# Case Study: A Three-Helix Contact Surface on a Bacterial FAS1 Domain

Target, a FAS1 domain-containing protein from Bacteria: MKNLILTSALLLSGSAFAGGGSMVPSGNTIASIVANDPNFSTLLAAVQAAGLVDTLNSAGPFTVFAPTNAAFAKIPEADLNALLNDPAQLKALLLYHVVPGRVTAAQVTKLTSAKTVNGANINVSTSGGMVMINDATVTKADVRASNGVIHVIDTVLMP

Starting minibinder, 63 residues, the first parent sequence: QSFEDLSEEEQMRIWREDQSRYHREGLSLRDFFKSEAGREHARYLKRKYPRAFRMIYRLVLLQ

The site on the target is a hydrophobic groove with polar edges. Thr42, Leu44, Ala45, Ala46, Ala49, Phe72, Leu80, Leu84 and Leu90 form its greasy floor. Asp37, Pro38 and Asn39 lie in a loop at one side, and Glu77 and Asn81 supply polar groups on a helix at another. The binder's helix 4 fills the groove with Met55, Ile56, Leu59 and Val60, while its Arg51 and Arg54 reach Glu77. Helix 1 meets the loop through Met12, Trp15 and Arg16, and His41 on helix 3 touches Pro38 and Ser41.

All structures and effects here are computed by a prediction model, not measured, and real binding may differ. Each variant is compared with the current parent sequence, which changes only when a variant is predicted to bind better.

1. The mutation L59R, on helix 4, is predicted to impair binding strongly, and the parent sequence stays as it is. Leu59 sits against the target's Ala46, Ala49, Leu84 and Leu90. Arg59 keeps Ala49 and Leu84 and gains hydrogen bonds to the backbone of Leu83 and Leu84, but loses Ala46 and Leu90. The likely reason is that a charged side chain suits this greasy floor poorly, even with new hydrogen bonds.

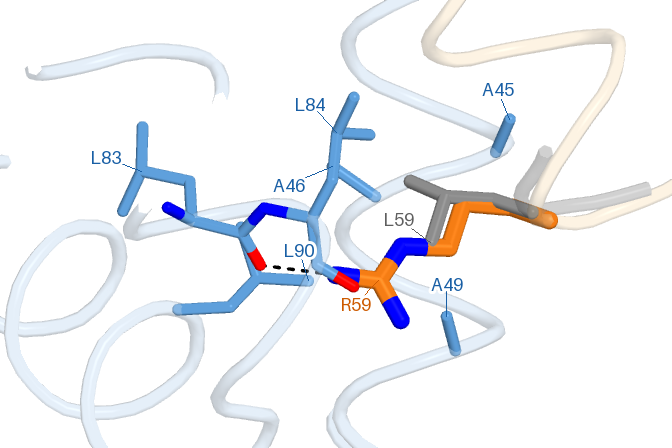
Close-up of L59R, with the old side chain in gray, the new one in orange and target residues, including Ala46, Ala49, Leu84 and Leu90, in blue. Only one of the repeated predictions is pictured each time, with dashes for its possible hydrogen bonds; the text counts only contacts that most of the models share.

2. H23R, on helix 1, is predicted to leave binding about the same, so His23 is retained. Both side chains lie against the target's Ala35. Nearby, the binder's Gln19 gives up a hydrogen bond to the Ala35 backbone and touches Pro38 instead, and Ser20 loses its contacts with Asn36. The position appears to tolerate a larger, charged side chain.

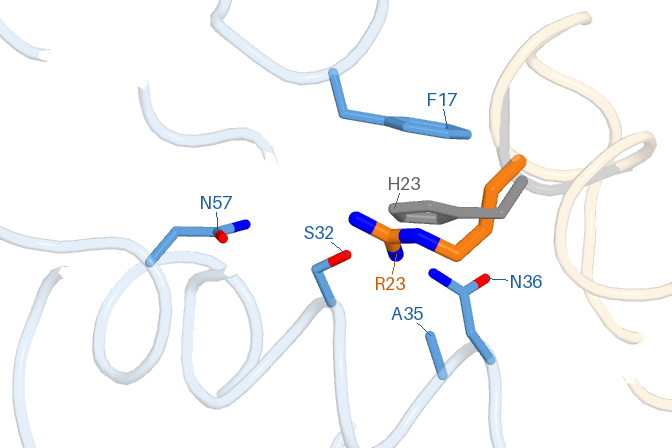
Close-up of H23R near target residues Ser32, Ala35 and Asn36, with the old binder laid onto the new pose.

3. The pair A52V and R58K, both on helix 4, is predicted to impair binding strongly and is not kept. Ala52 touches the target's Thr42, Asn69 and Phe72; Val52 exchanges Asn69 for Ala73. Lys58 preserves what Arg58 had, contact with Leu84 and a hydrogen bond to Asn85. The extra bulk of valine may be poorly accommodated, but the two mutations are not separated.

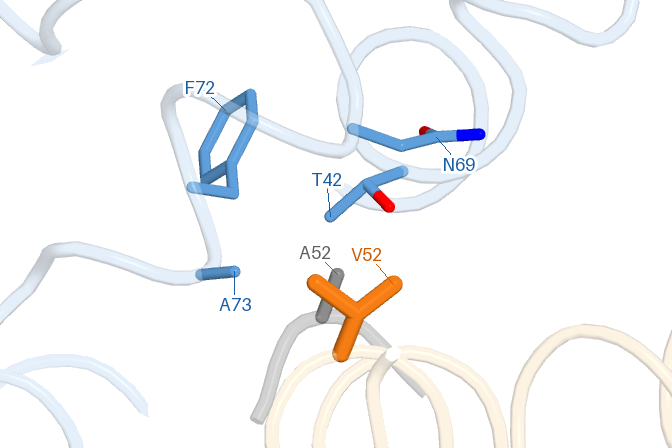
Close-up of A52V with target residues Thr42, Asn69, Phe72 and Ala73.

4. With R51F and R58T together on helix 4, binding is predicted to be strongly impaired, and the parent sequence stands. Arg51 hydrogen-bonds to the backbone of the target's Ala73 and Ile75, pairs with Glu77 and lies on Leu80. Phe51 keeps only Leu80, and Thr58 loses the hydrogen bond to Asn85. Neither replacement carries a positive charge, which plausibly matters beside Glu77, though the share of each is unknown.

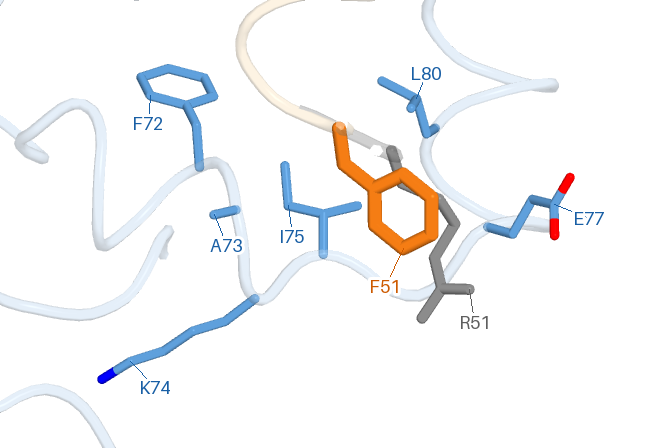
Close-up of R51F with target residues Ala73, Ile75, Glu77 and Leu80.

5. F33W, on helix 2, is predicted to impair binding, and Phe33 remains. Phe33 only grazes the target's Ser41, whereas Trp33 makes fuller contact with it. The modelled pose shifts: the binder's Trp15 gains Asn36 and Ser41, but Arg16 loses its salt bridge with Asp37. Tryptophan's larger ring may be more than this spot can take without disturbing its surroundings.

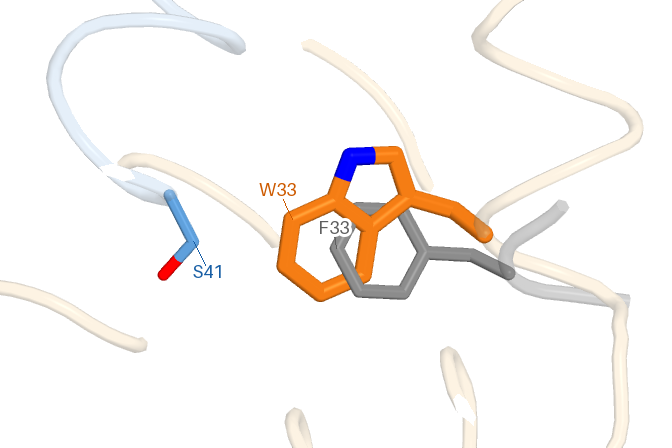
Close-up of F33W beside target residue Ser41, with the old binder laid onto the new pose.

6. R51A and M55T, one turn apart on helix 4, are together predicted to impair binding, and neither is adopted. Ala51 loses the hydrogen bonds, the Glu77 salt bridge and Leu80, touching only Ala73. Thr55 keeps Thr42 but loses Phe72, Leu80 and Leu84, all of which Met55 reaches. Both new side chains are shorter and leave much of the groove uncovered, a likely cause that cannot be divided between them.

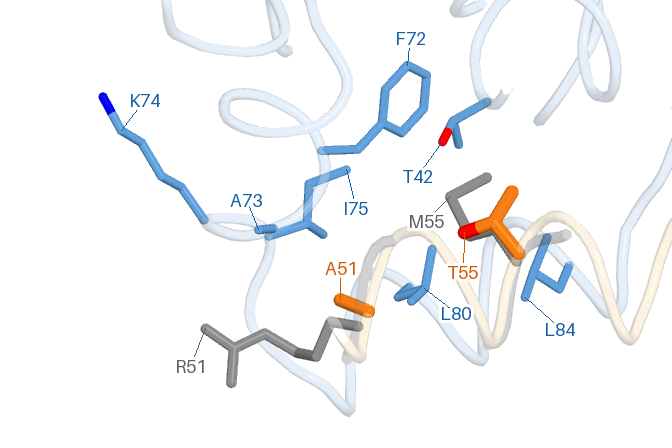
Close-up of R51A and M55T with target residues Thr42, Phe72, Ala73, Leu80 and Leu84.

7. F33H, on helix 2, is predicted to impair binding strongly, so Phe33 stays again. The light touch on the target's Ser41 disappears, and the binder's Leu29 picks up Gln48. So small a contact change does not explain so large an effect; histidine's greater polarity may be unwelcome here.

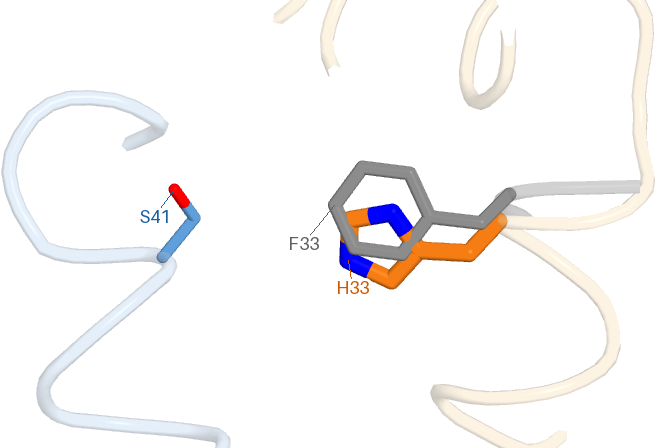
Close-up of F33H beside target residue Ser41.

8. K34R on helix 2 and M55L on helix 4 are together predicted to improve binding, and both pass into the parent sequence. Residue 34 has no lasting contact with the target before or after. Leu55 touches the same four residues as Met55: Thr42, Phe72, Leu80 and Leu84. Leucine evidently remains compatible with this hydrophobic patch, but the contacts do not show which mutation brings the gain.

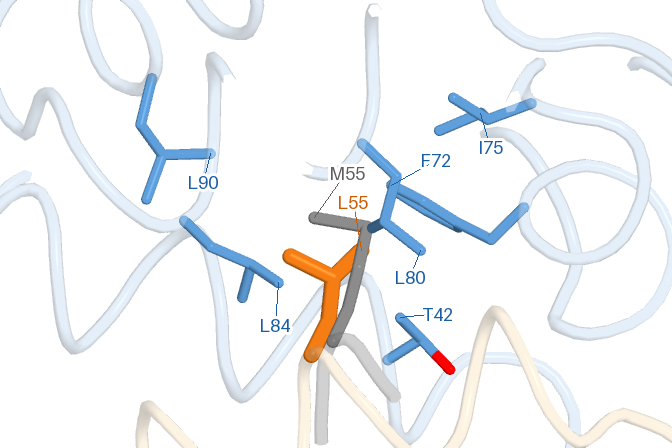
Close-up of M55L with target residues Thr42, Phe72, Leu80 and Leu84.

9. H41I, on helix 3, is predicted to impair binding strongly, and the parent sequence keeps His41. The histidine rests on the target's Pro38 and hydrogen-bonds to Ser41; Ile41 holds neither. The pose also shifts, and Arg16 loses its salt bridge with Asp37. Isoleucine's side chain cannot form hydrogen bonds, which probably contributes to the loss.

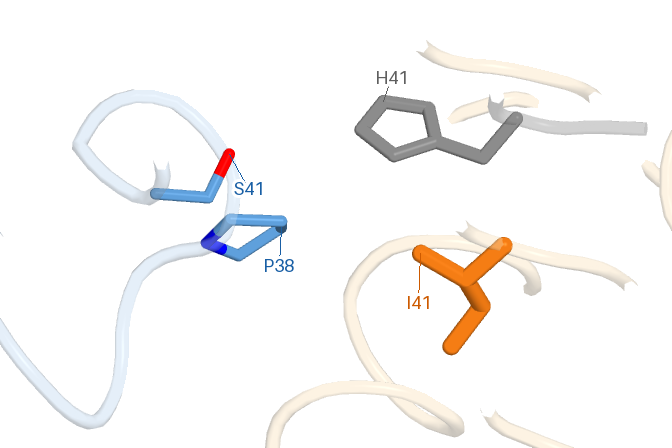
Close-up of H41I with target residues Pro38 and Ser41.

10. F33P on helix 2 and R54Q on helix 4 are together predicted to impair binding strongly, and both are set aside. Arg54 forms a salt bridge with the target's Glu77, lies on Leu80 and hydrogen-bonds to Asn81. The model gives no reliable placement for this variant, so its new contacts cannot be read. Proline tends to disrupt helices and glutamine lacks arginine's charge; either could be responsible.

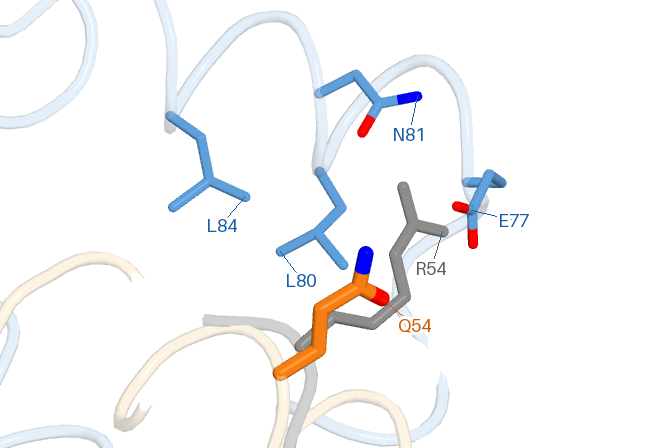
Close-up of R54Q with target residues Glu77, Leu80 and Asn81.

11. D18N on helix 1 and R51M on helix 4 are together predicted to impair binding, so the parent sequence is unchanged. Asn18 makes only a slight approach to the target's Ile5, where Asp18 has no lasting contact. Met51 still touches Ala73 and Leu80 and adds Glu77, but loses Arg51's hydrogen bonds to the backbone of Ala73 and Ile75. Those lost polar contacts may weigh more than the hydrophobic ones retained, although D18N is not ruled out.

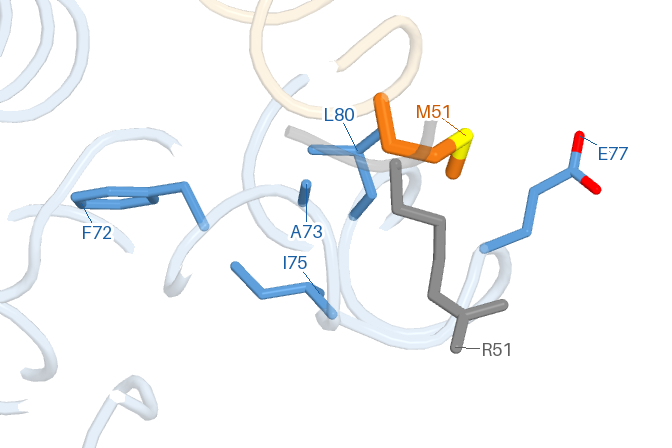
Close-up of R51M with target residues Ala73, Ile75, Glu77 and Leu80.

12. L55R, on helix 4, is predicted to impair binding strongly, and Leu55 is kept. Leu55 lies among the target's Thr42, Phe72, Leu80 and Leu84. No trustworthy pose emerges for the variant, so Arg55's contacts are unknown. A positive charge placed in this mostly hydrophobic patch is the probable difficulty.

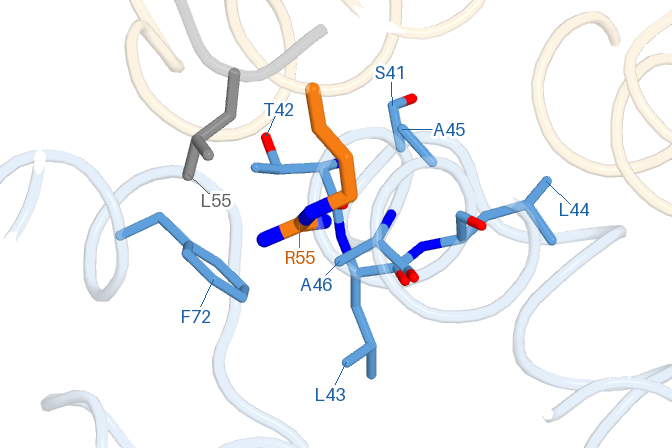
Close-up of L55R near target residues Thr42 and Phe72, with the variant laid onto the parent's pose.

13. D18E on helix 1 and L27K in a loop are together predicted to improve binding, and both join the parent sequence. Neither position has a lasting contact with the target before or after the change. The first mutation preserves a negative charge and the second introduces a positive one, but the contacts explain neither the gain nor which mutation supplies it.

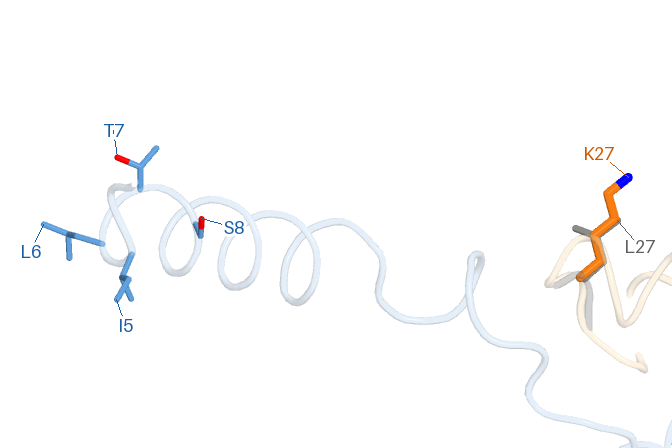
Close-up of L27K with the nearby target residues Ile5, Leu6, Thr7 and Ser8.

14. H41A on helix 3 and R54F on helix 4 are together predicted to impair binding, and neither is carried forward. Ala41 loses His41's contacts with the target's Pro38 and Ser41. Phe54 rests on Leu80 and Leu84 but gives up the salt bridge with Glu77 and the hydrogen bond to Asn81. The variant trades polar contacts for hydrophobic ones, apparently a poor exchange, though the two losses cannot be weighed separately.

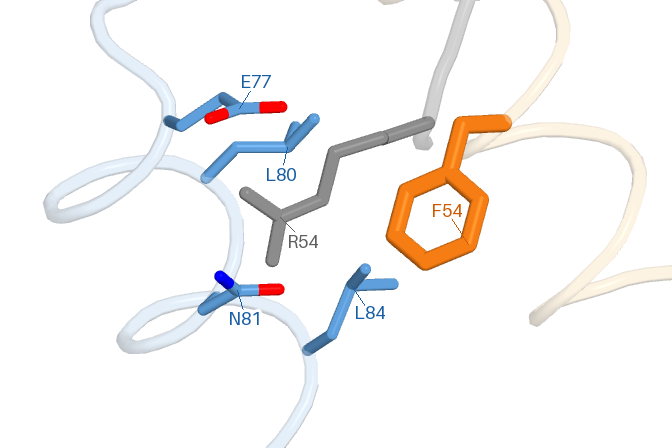
Close-up of R54F with target residues Glu77, Leu80, Asn81 and Leu84.

15. H23I on helix 1 and R54V on helix 4 are together predicted to impair binding, and the parent sequence holds. Ile23 keeps the target's Ala35 and adds Met23 and Asn36. Val54 retains Leu80 but loses the Glu77 salt bridge and the Asn81 hydrogen bond. The missing charge at position 54 is a plausible cause, but the pairing leaves this unproven.

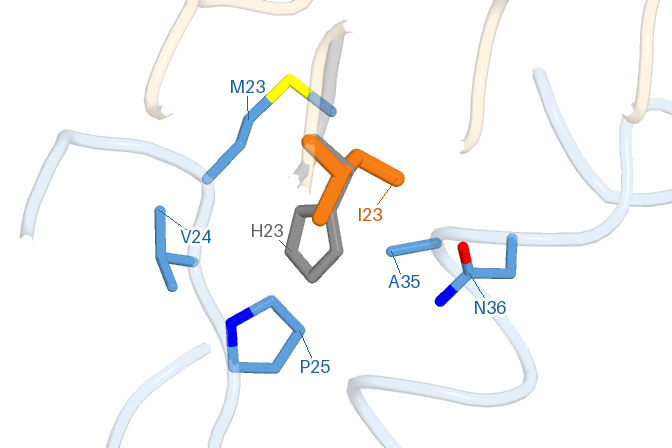
Close-up of H23I with target residues Met23, Ala35 and Asn36, with the old binder laid onto the new pose.

16. Q19M, on helix 1, is predicted to improve binding, and Met19 enters the parent sequence. Gln19 hydrogen-bonds to the backbone of the target's Ala35; Met19 gives that up and lies against Asp37 and Pro38. Elsewhere, Arg58 gains a hydrogen bond to the Leu84 backbone, while Ile56 loses Ser41. Methionine's hydrophobic side chain probably suits the proline better than the polar glutamine does.

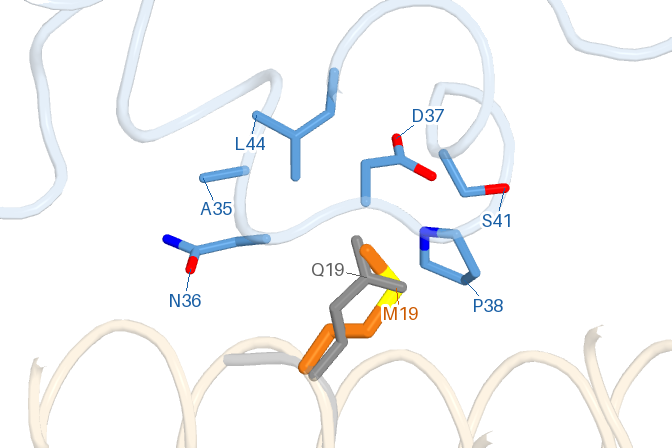
Close-up of Q19M with target residues Ala35, Asp37 and Pro38, with the old binder laid onto the new pose.

17. R16E and H23W, both on helix 1, are together predicted to make little difference to binding, and the parent sequence is retained. Glu16 keeps the target's Pro38 but loses the salt bridge with Asp37, as expected between two negative charges. Trp23 loses the hydrogen bond to Ser32 yet still touches Ser32 and Ala35, adding Ala31 and Val53. The broader contact of tryptophan may offset the lost salt bridge.

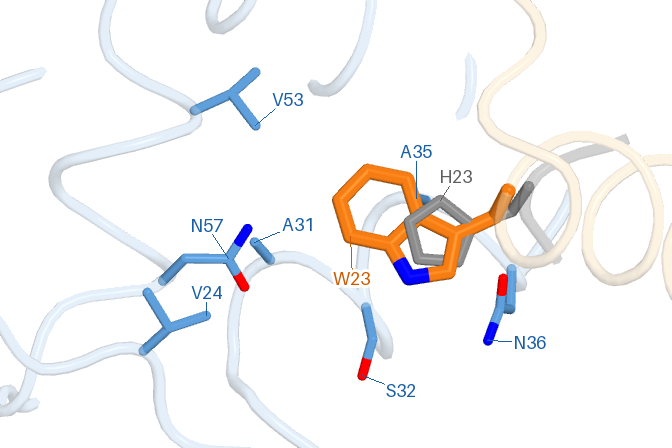
Close-up of H23W with target residues Ala31, Ser32, Ala35 and Val53.

18. E18M, on helix 1, is predicted to leave binding essentially unchanged, so Glu18 stays. Neither side chain has a lasting contact with the target. That fits the neutral result, and suggests that a negative charge is not essential here.

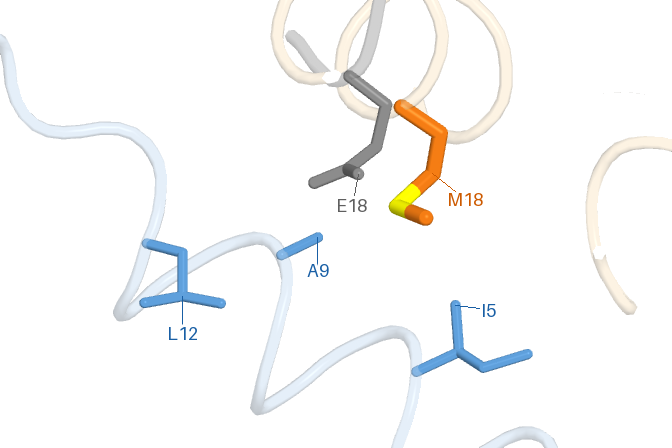
Close-up of E18M with the nearby target residues Ile5, Ala9 and Leu12.

19. F33Y, on helix 2, is predicted to have no clear effect on binding, and Phe33 is kept. Tyr33 forms a hydrogen bond to the target's Ser41, where Phe33 has no lasting contact. Ile56 regains Ser41, while Ala52 loses Phe72. Tyrosine is close to phenylalanine in size and shape, which may be why it is tolerated, but the added hydrogen bond brings no visible benefit.

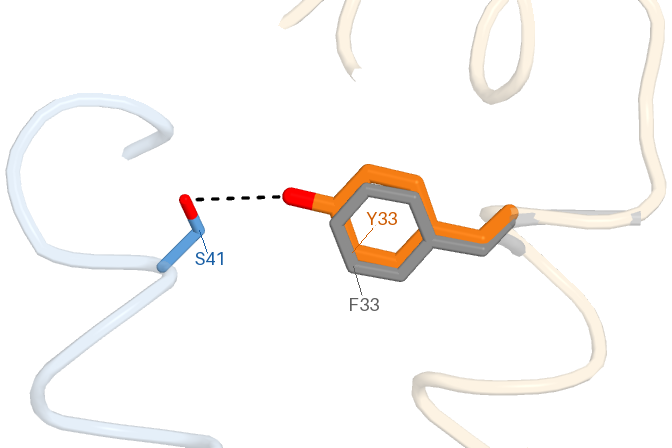
Close-up of F33Y with target residue Ser41.

The best design is therefore the parent sequence left by Q19M, carrying D18E, Q19M, L27K, K34R and M55L. Its binding is predicted to be far better than that of the starting minibinder, and its modelled interface is confident.

Final design: QSFEDLSEEEQMRIWREEMSRYHREGKSLRDFFRSEAGREHARYLKRKYPRAFRLIYRLVLLQ

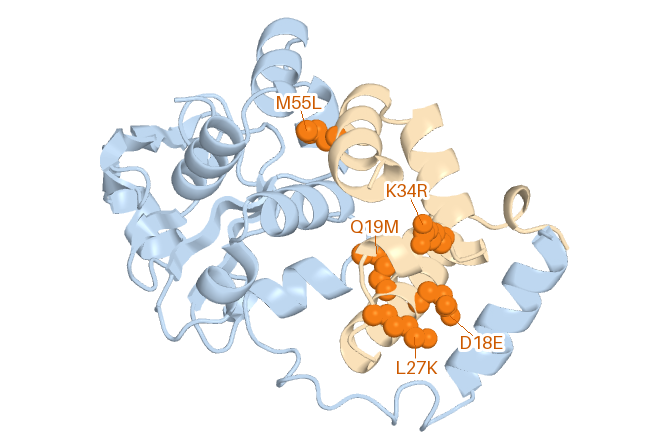
The whole final complex, with the target in pale blue, the binder in pale orange and the side chains that differ from the start as orange spheres.

What this target wants from a binder, so far as the predictions show, is a hydrophobic helix in the groove with polar anchors at its edges. At binder positions 55 and 59 they favor uncharged, hydrophobic side chains. Leucine serves at both, and arginine is strongly unfavorable at each when tested alone. Methionine also fits at 55, and its replacement by leucine came with K34R, so leucine's own advantage is unproven.

Arginine is the favored choice at 51 and 54, where it meets the target's Glu77 region and forms hydrogen bonds. Every replacement tried at either position accompanies a predicted loss, but always alongside a second mutation. Histidine at 41 has firmer support: isoleucine alone is strongly unfavorable, and alanine appears only in an unfavorable pair. Position 33 favors phenylalanine or tyrosine over tryptophan and, more strongly, over histidine.

On helix 1, methionine at 19 is favored beside the target's Pro38. Position 23 is more permissive, accepting arginine alone and tryptophan in a neutral pair. The salt bridge from Arg16 to Asp37 may be dispensable, since that same pair loses it. Position 18 tolerates glutamate or methionine.

Some questions remain open. Valine at 52 and changes at 58 occur only in unfavorable pairs, so keeping alanine and arginine there is the cautious choice. The gains accompanying K34R, D18E and L27K arise without lasting target contacts at those positions and offer no clear contact rule. Above all, the predictions advise against burying a charge in the groove or giving up the polar contacts around it for hydrophobic surface alone.